# Substitutions in a nanobody designed against a bacterial uracil DNA glycosylase superfamily protein

The target is a bacterial protein of the uracil DNA glycosylase superfamily.

Target sequence: MPQNYKYLIMSYQYPFGQQVQSLVQQDRTPKKVFVLGVYASAVHARWKKDGKTICPALAVASEPRIFWDGNIDEAKEIISKIQIPTEVGTLEPAGEHLNGPSAKVLDEHILGILGYSRKNAWLCDLLPETRINDGQAKVIEKEYNPLIEKYGLNEVNIPKRPTVFCDDKRRQEIVSELKESKASLLVLLGDIPIAQFLNKVAEVPYKSLQEYVELYGYGTITAATVDGHTVNVLPLAHPRQIGALGAHSDKWTKFHQEWESNINK

Starting nanobody, numbered sequentially rather than by an antibody scheme: ELQLVESGGGLVQAGGSLTVSCAASGRTSDIVVMGWSRQAPGKERELVAVIGRKGKALYADTVKGRFTISRDNAKNTLYLQMNSLKPEDTAMYYCAATLKPELAEKYWGQGTQVTVSG

This is the structural model for those sequences.
């Protein structure tokens, strides 16, 4: 296989040397709800040299847990372990809202609305590792890469964000986690978990949130059978679409707010 | 107490057309989604098409462009118009419905046989 040696048990590295970690649910006790997102984010640091900000939010480490809330003390501790030559500058936690922005929306507008907290939830992403967006790639090429030879820095080999987030092996790993969780409710966050997980492992006719809404209505719970195991499913908009975040959607926000109002009656 | 009764199956030559129907009675006001599935001898039942209350239709890739699902809410009748039939479409065709509030449960008819020769 032409990709095998390139992807063979690859341990990707961030700028300044931290290894990319796979994020898995740590508390494996039974849960009420299983939440499936798309892919892991990163801890972001402000990279400064001589009082000037080189990058306001450089991805430098894996988050300490799935849907991490960006806690500043945790960010400081994680970043403090990163060895950076003094000639290259300093790292400090990125500004407010640049770490863990989806967590508040998940907690308040999804789990809380369902009557749950993180204690009730098993969290999972299709792709349990971070990937590089175009902005990160540009900063790495322009600002980080020229320093590699001069200061002995590591190469950054994290792949760009893919269009396909999971293969059959990954889907089976998620099915195993779903069964282990004992959760009776599966929440799918946006189109990608619907199309790339649920539609592949269950016999459901929809491949997107829009199709689900047109058949059943937003926020309607239905059942699906996954590998002989029946679970209730609840496709919802992704936190980035219904929060004040870069991928905001007025349409999905309106649907979600209506659901919030109806479920509390 | 919902009852689904299929009709309109039969023998048709390859390339031909056929319409099958499903009459629903009982809890028809509770129906959210109706659909057609099929089962060929020795094979598992497979989804063919579904249609929601407001007319949104979804099709299996194997029948898209050839089959049309529709429903007449006044008559509580579901239709599947099948064009350009192939021998591979030979199967028992089952009507199914999903009802509120138990959207997890499907109700099935007895099936109608479609046989495509040639």
């Amino acid at each position: 296989m032409p990709q095998n040696y390139k992807y063979l048990i690859m341990s990707y590295q961030y700028p300044f040397g931290q290894q990319v970690q796979s994020l898995v649910q740590q508390d494996r006790t039974p849960k009420k709800v299983f939440v499936l997102g798309v892919y892991a984010s990163a801890v972001h640091a402000r990279w400064k040299k001589d009082g000037k900000t080189i990058c306001p939010a450089l991805a430098v480490a894996s988050e300490p847990r799935i849907f991490w809330d960006g806690n500043i003390d945790e960010a400081k501790e994680i970043i403090s372990k990163i060895q950076i030559p003094t000639e290259v500058g300093t790292l400090e936690p990125a500004g407010e809202h640049l770490n863990g922005p989806s967590a508040k929306v998940l907690d308040e507008h999804i789990l809380g609305i369902l009557g749950y907290s993180r204690k009730n939830a098993w969290l999972c992403d299709l792709l349990p590792e971070t990937r590089i967006n175009d902005g990160q790639a540009k900063v790495i090429e322009k600002e980080y890469n020229p320093l590699i030879e001069k200061y002995g820095l590591n190469e950054v080999n994290i792949p760009k964000r893919p269009t396909v987030f999971c293969d059959d092996k990954r889907r089976q790993e998620i099915v195993s986690e779903l069964k282990e969780s004992k959760a009776s409710l599966l929440v799918l966050l946006g189109d990608i978990p619907i199309a790339q997980f649920l539609n592949k492992v269950a016999e459901v006719p929809y491949k997107s949130l829009q199709e689900y809404v047109e058949l059943y209505g937003y926020g309607t719970i239905t059942a699906a059978t996954v590998d002989g195991h029946t679970v209730n499913v609840l496709p919802l908009a992704h936190p980035r679409q219904i929060g004040a975040l870069g991928a905001h959607s007025d349409k999905w926000t309106k649907f979600h707010q209506e659901w919030e109002s109806n479920i509390n009656k | 107490e919902l009852q689904l009764v299929e009709s309109g199956g039969g023998l048709v030559q390859a390339g031909g057309s056929l319409t099958v129907s499903c009459a629903a009675s009982g809890r028809t006001s509770d129906i959210v989604v109706m659909g057609w599935s099929r089962q060929a001898p020795g094979k598992e039942r497979e989804l063919v098409a579904v249609i929601g209350r407001k007319g949104k239709a979804l099709y299996a890739d194997t029948v898209k462009g050839r089959f049309t699902i529709s429903r007449d809410n006044a008559k509580n009748t579901l239709y599947l118009q099948m064009n350009s039939l192939k021998p591979e479409d030979t199967a028992m065709y089952y009507c199914a419905a999903t009802l509120k509030p138990e959207l997890a449960e499907k109700y099935w008819g007895q099936g109608t046989q479609v046989t495509v020769s040639g």

All structures and effects on binding described here are computed, and none has been measured.

## 1. Position 56

Substituting K to F at position 56, in the binder's CDR2, greatly improves predicted binding. K56 lies against target E214 and forms a salt bridge with it, whereas F56 rests on target E211, E214 and L215. Binder V32 also gains contact with target Y216. Covering the leucine and the aliphatic parts of the glutamates appears to be worth more than the ion pair. This variant becomes the incumbent, the best design so far.

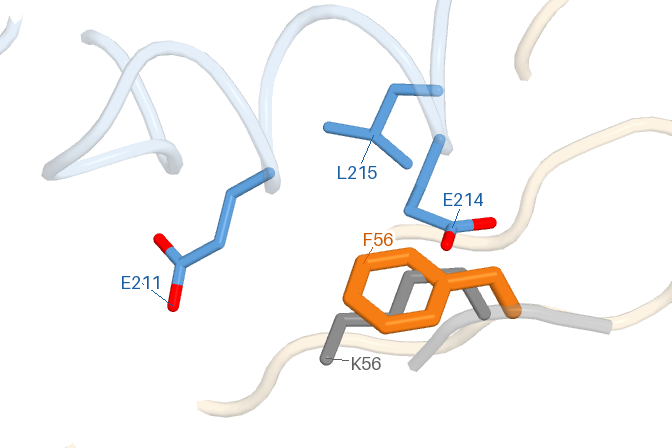
K to F at position 56 beside target E211, E214 and L215, with the old side chain gray, the new one orange and target residues blue. Throughout, dashed lines are the polar contacts of just the one model drawn; a bond that most other predictions lack is treated as absent in the text.

## 2. Positions 98 and 106

With T to P at position 98 and K to E at position 106, both in CDR3, the modelled interaction gets much weaker. Neither position holds a steady contact before or after, and binder P101 gains contact with target T222 and a backbone hydrogen bond to A223. The contacts therefore do not explain the loss, and neither substitution is kept.

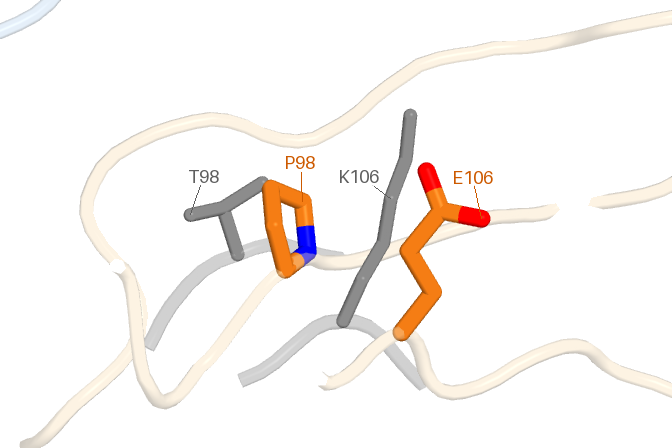
T to P at position 98 and K to E at position 106, with no target residue near enough to draw.

## 3. Positions 58 and 103

Combining L to H at position 58 (CDR2) with L to S at position 103 (CDR3) is predicted to be severely damaging. In the incumbent, L58 sits among target P205, Y206, E211 and L215, while L103 contacts target T220 and T222 and shares a backbone hydrogen bond with A223. The variant cannot be placed reliably on the target. Lost hydrophobic contact is a plausible cause, although this step cannot apportion it between the sites.

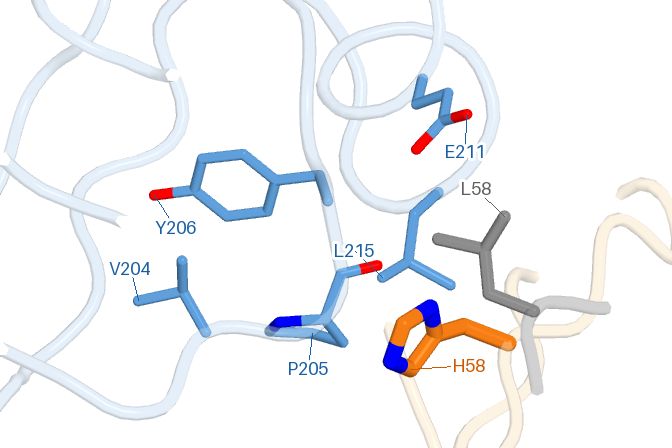
L to H at position 58, with target P205, Y206, E211 and L215.

## 4. Positions 52 and 104

G to M at position 52 (CDR2) and A to W at position 104 (CDR3) make the nanobody far less likely to bind, by the model. G52 only grazes target L215, as A104 does target I221 and A223, and the variant has no dependable binding geometry. Either larger side chain may exceed the space available, so light contact need not mean ample room. The incumbent stands.

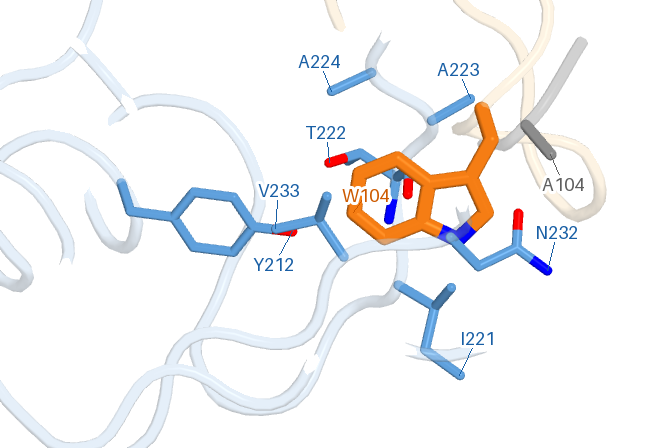
A to W at position 104, laid onto the incumbent's pose near target I221, T222, A223 and N232.

## 5. Position 104

A to V at position 104 is predicted to be advantageous. Where alanine scarcely reaches target I221 and A223, valine settles against I221 and T222. A small, branched hydrophobic group seems to close a gap between CDR3 and the start of a target strand. V104 joins F56 in the incumbent.

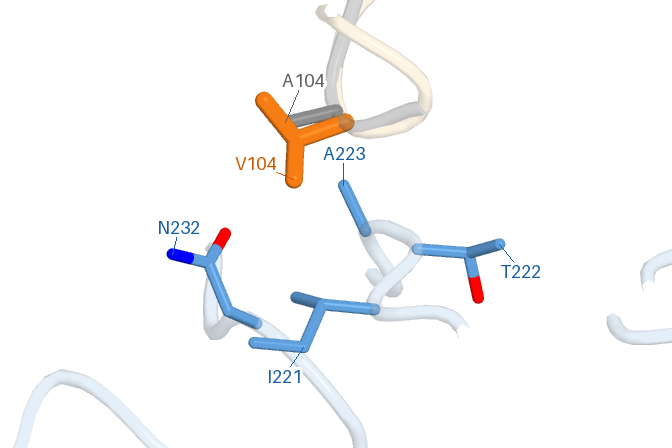
A to V at position 104, with target I221, T222, A223 and N232.

## 6. Positions 56 and 104

Predicted binding is greatly reduced by F to V at position 56 together with V to A at position 104. The pair removes the ring lying on target E211, E214 and L215 and the valine lying on I221 and T222, and no trustworthy complex emerges. Alanine reverses the gain of step 5, and V56 may be too short to span its patch, but its share is not isolated. Both substitutions are dropped.

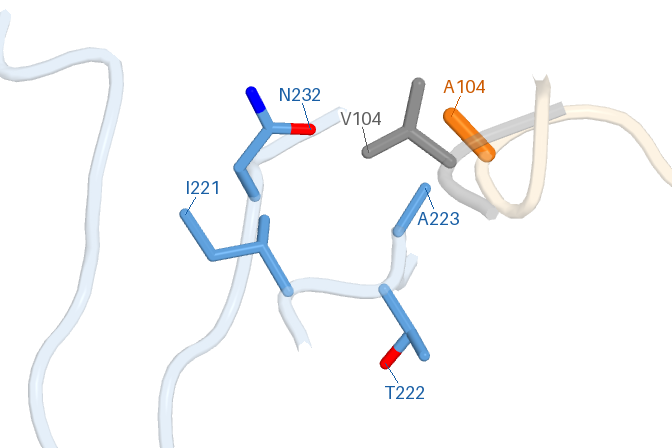
V to A at position 104, with target I221, T222, A223 and N232.

## 7. Position 58

The variant with L to D at position 58 is expected to be a much weaker binder. Its placement is uncertain, so only the leucine's contacts with target P205, Y206, E211 and L215 are informative. Aspartate would put a negative charge on a largely nonpolar patch and near E211, both probably unfavorable. L58 stays.

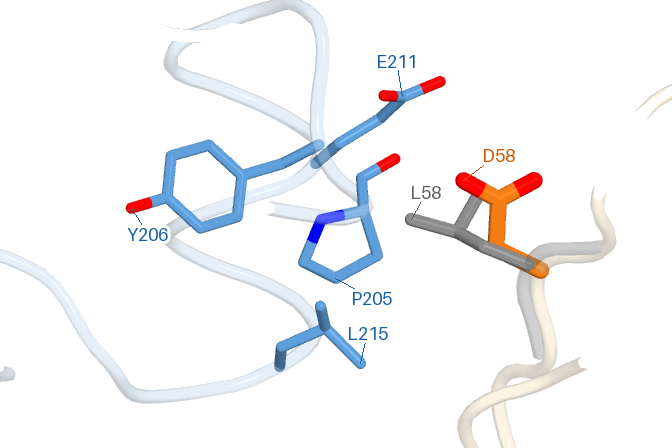
L to D at position 58, laid onto the incumbent's pose among target P205, Y206, E211 and L215.

## 8. Position 104

After V to L at position 104, the modelled interaction gets weaker. Leucine still meets target I221 and T222, but the neighboring binder residue L103 loses its contact with target T220. The longer side chain may shift the loop without reaching any new partner, and the incumbent keeps valine.

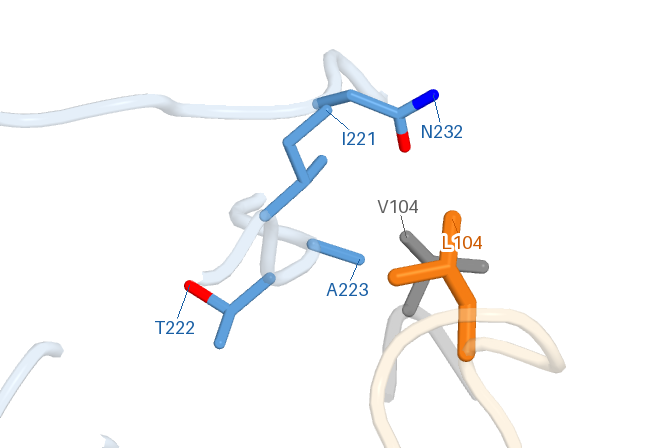
V to L at position 104, with target I221, T222, A223 and N232.

## 9. Position 58

L to F at position 58 reduces predicted binding. Phenylalanine retains target P205 and Y206 and reaches K207, but gives up E211 and L215 on the helix. Hydrophobicity alone thus seems insufficient, with leucine's shape better suited to bridging the target's loop and helix. The substitution is not carried forward.

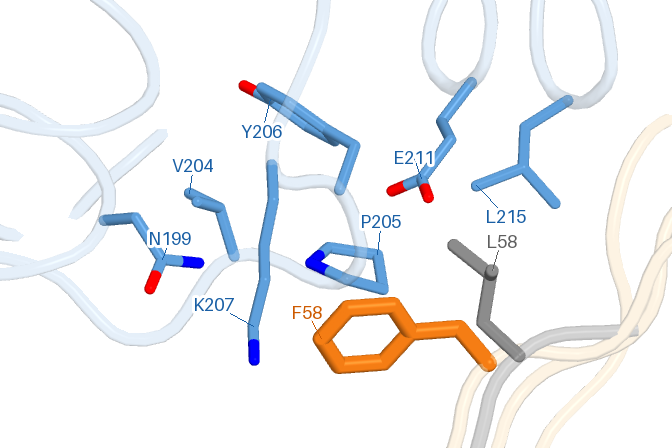
L to F at position 58, with target P205, Y206, K207, E211 and L215.

## 10. Position 58

On its own, L to H at position 58 is predicted to be severely damaging. The leucine's fit against target P205, Y206, E211 and L215 gives way to an ill-defined complex, probably because a polar ring matches this site in neither shape nor chemistry. This substitution could have sufficed for the loss in step 3, although that does not show S103 to be harmless. The incumbent is unchanged.

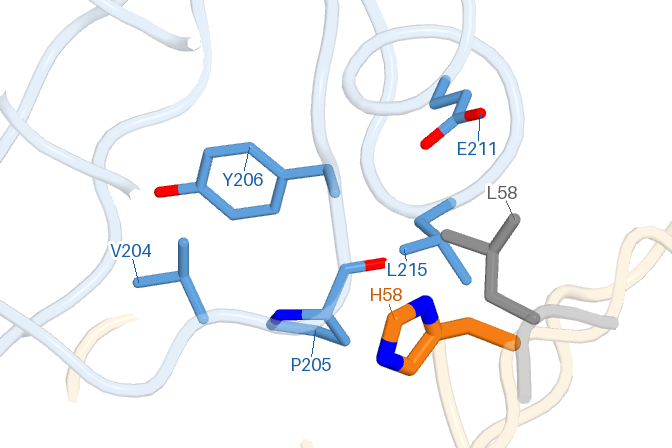
L to H at position 58, with target V204, P205, Y206, E211 and L215.

## 11. Position 103

With L to K at position 103, the nanobody is less likely to bind, by the model. In the incumbent, L103 leans on target T220, whereas lysine finds no lasting partner. Its charged tip may favor solvent over this surface. Lysine is not adopted.

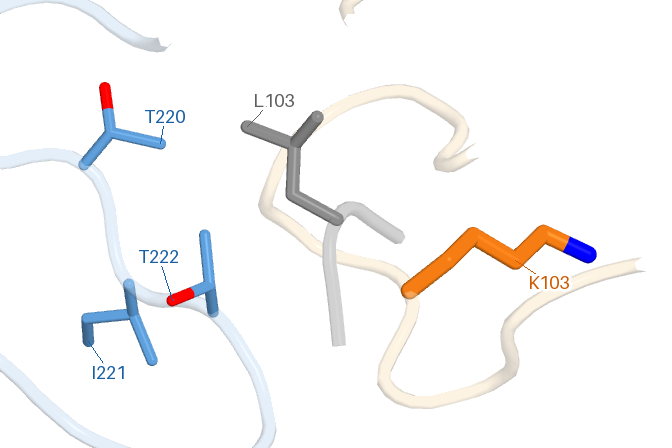
L to K at position 103, with target T220, I221 and T222.

## 12. Position 33

V to W at position 33, in CDR1, greatly reduces predicted binding. V33 sits directly against target L215 and Y216, and the tryptophan variant has no reliable orientation on the target. The indole is presumably too bulky for a place where the surfaces already meet. V33 is retained.

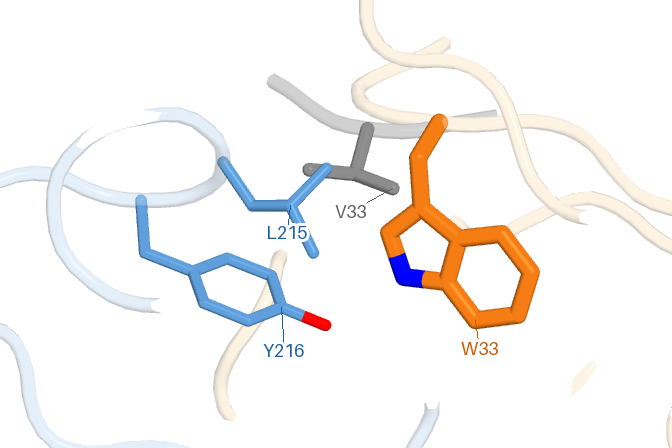
V to W at position 33, with target L215 and Y216.

## 13. Positions 56 and 104

F to Y at position 56 with V to R at position 104 is expected to give a much weaker binder. Y56 keeps the phenylalanine's contacts with target E211, E214 and L215. R104 loses the valine's close fit on target I221 and T222, merely brushing T222, A223 and N232. The contacts suggest arginine as the likelier cause, but a cost from the tyrosine hydroxyl cannot be excluded. Neither is kept.

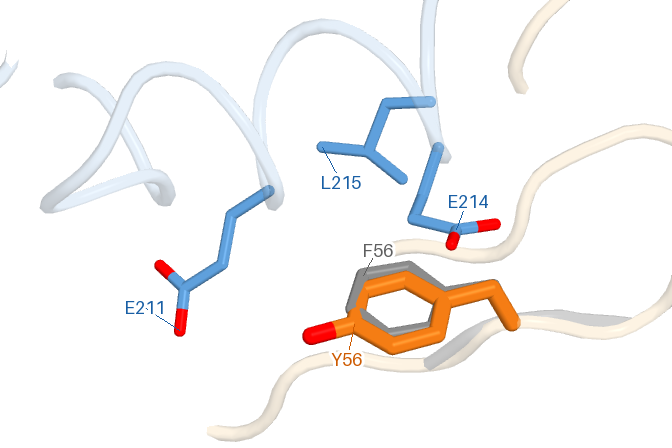
F to Y at position 56, with target E211, E214 and L215.

## 14. Position 32

V to F at position 32, in CDR1, is predicted to be damaging. V32 makes only glancing contact with target L215 in the incumbent, while F32 lies against target Y216. This apparent gain in contact leaves the outcome unexplained, and valine remains.

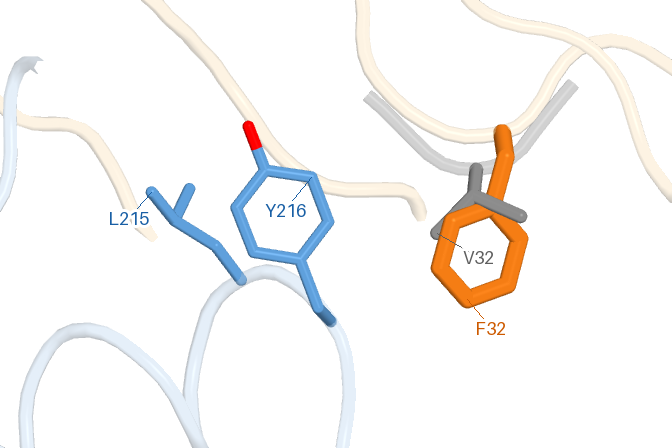
V to F at position 32, with target L215 and Y216.

## 15. Positions 98 and 103

With T to Q at position 98 and L to M at position 103, the modelled interaction gets stronger. T98 hardly reaches target Y216, whereas Q98 rests against it and forms a hydrogen bond to it. M103 preserves the leucine's contact with target T220 and adds Y216. These longer, flexible side chains appear to draw the tyrosine into contact with CDR3, though neither can be credited alone. Both enter the incumbent.

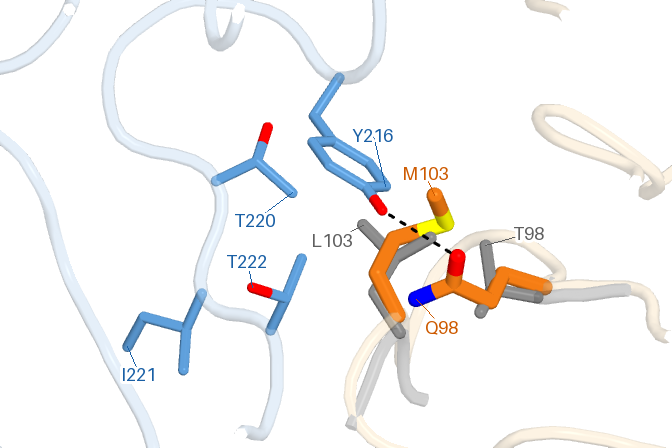
T to Q at position 98 and L to M at position 103, with target Y216, T220, I221 and T222.

## Final design and interface preferences

The best design overall is that of step 15, which carries F56, Q98, M103 and V104. It is expected to be a far stronger binder than the starting nanobody, and its interface is predicted with confidence.

Final sequence: ELQLVESGGGLVQAGGSLTVSCAASGRTSDIVVMGWSRQAPGKERELVAVIGRKGFALYADTVKGRFTISRDNAKNTLYLQMNSLKPEDTAMYYCAAQLKPEMVEKYWGQGTQVTVSG

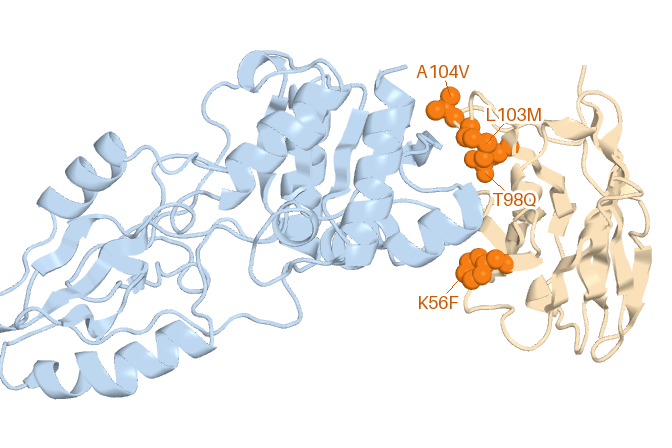
The final complex, with the target pale blue, the binder pale orange and side chains that differ from the start as orange spheres.

The predictions favor closely fitted hydrophobic side chains over the target's helical residues E211, E214, L215 and Y216 and its loop at P205 and Y206. At binder position 56, phenylalanine is preferred to a salt-bridging lysine, despite the nearby glutamates. Position 58 favors leucine, which spans loop and helix, and position 33 favors valine over a bulky ring. Binder V50 and the framework residue L47 also cover target P205, with L47 making a backbone hydrogen bond to target E203, and framework D61 forms a salt bridge with target K207. These supporting positions are not varied here.

In CDR3, the predictions favor glutamine at 98 together with methionine at 103 around target Y216, and valine at 104 against target I221 and T222, where alanine seems too small and leucine too long. They argue against aspartate, histidine or phenylalanine at 58, lysine at 103, phenylalanine at 32 and tryptophan at 33. Tryptophan and arginine at 104, methionine at 52, and proline at 98 with glutamate at 106 are also suspect, though only from paired substitutions. Overall, the model favors side chains just large enough to reach the target without displacing their neighbors.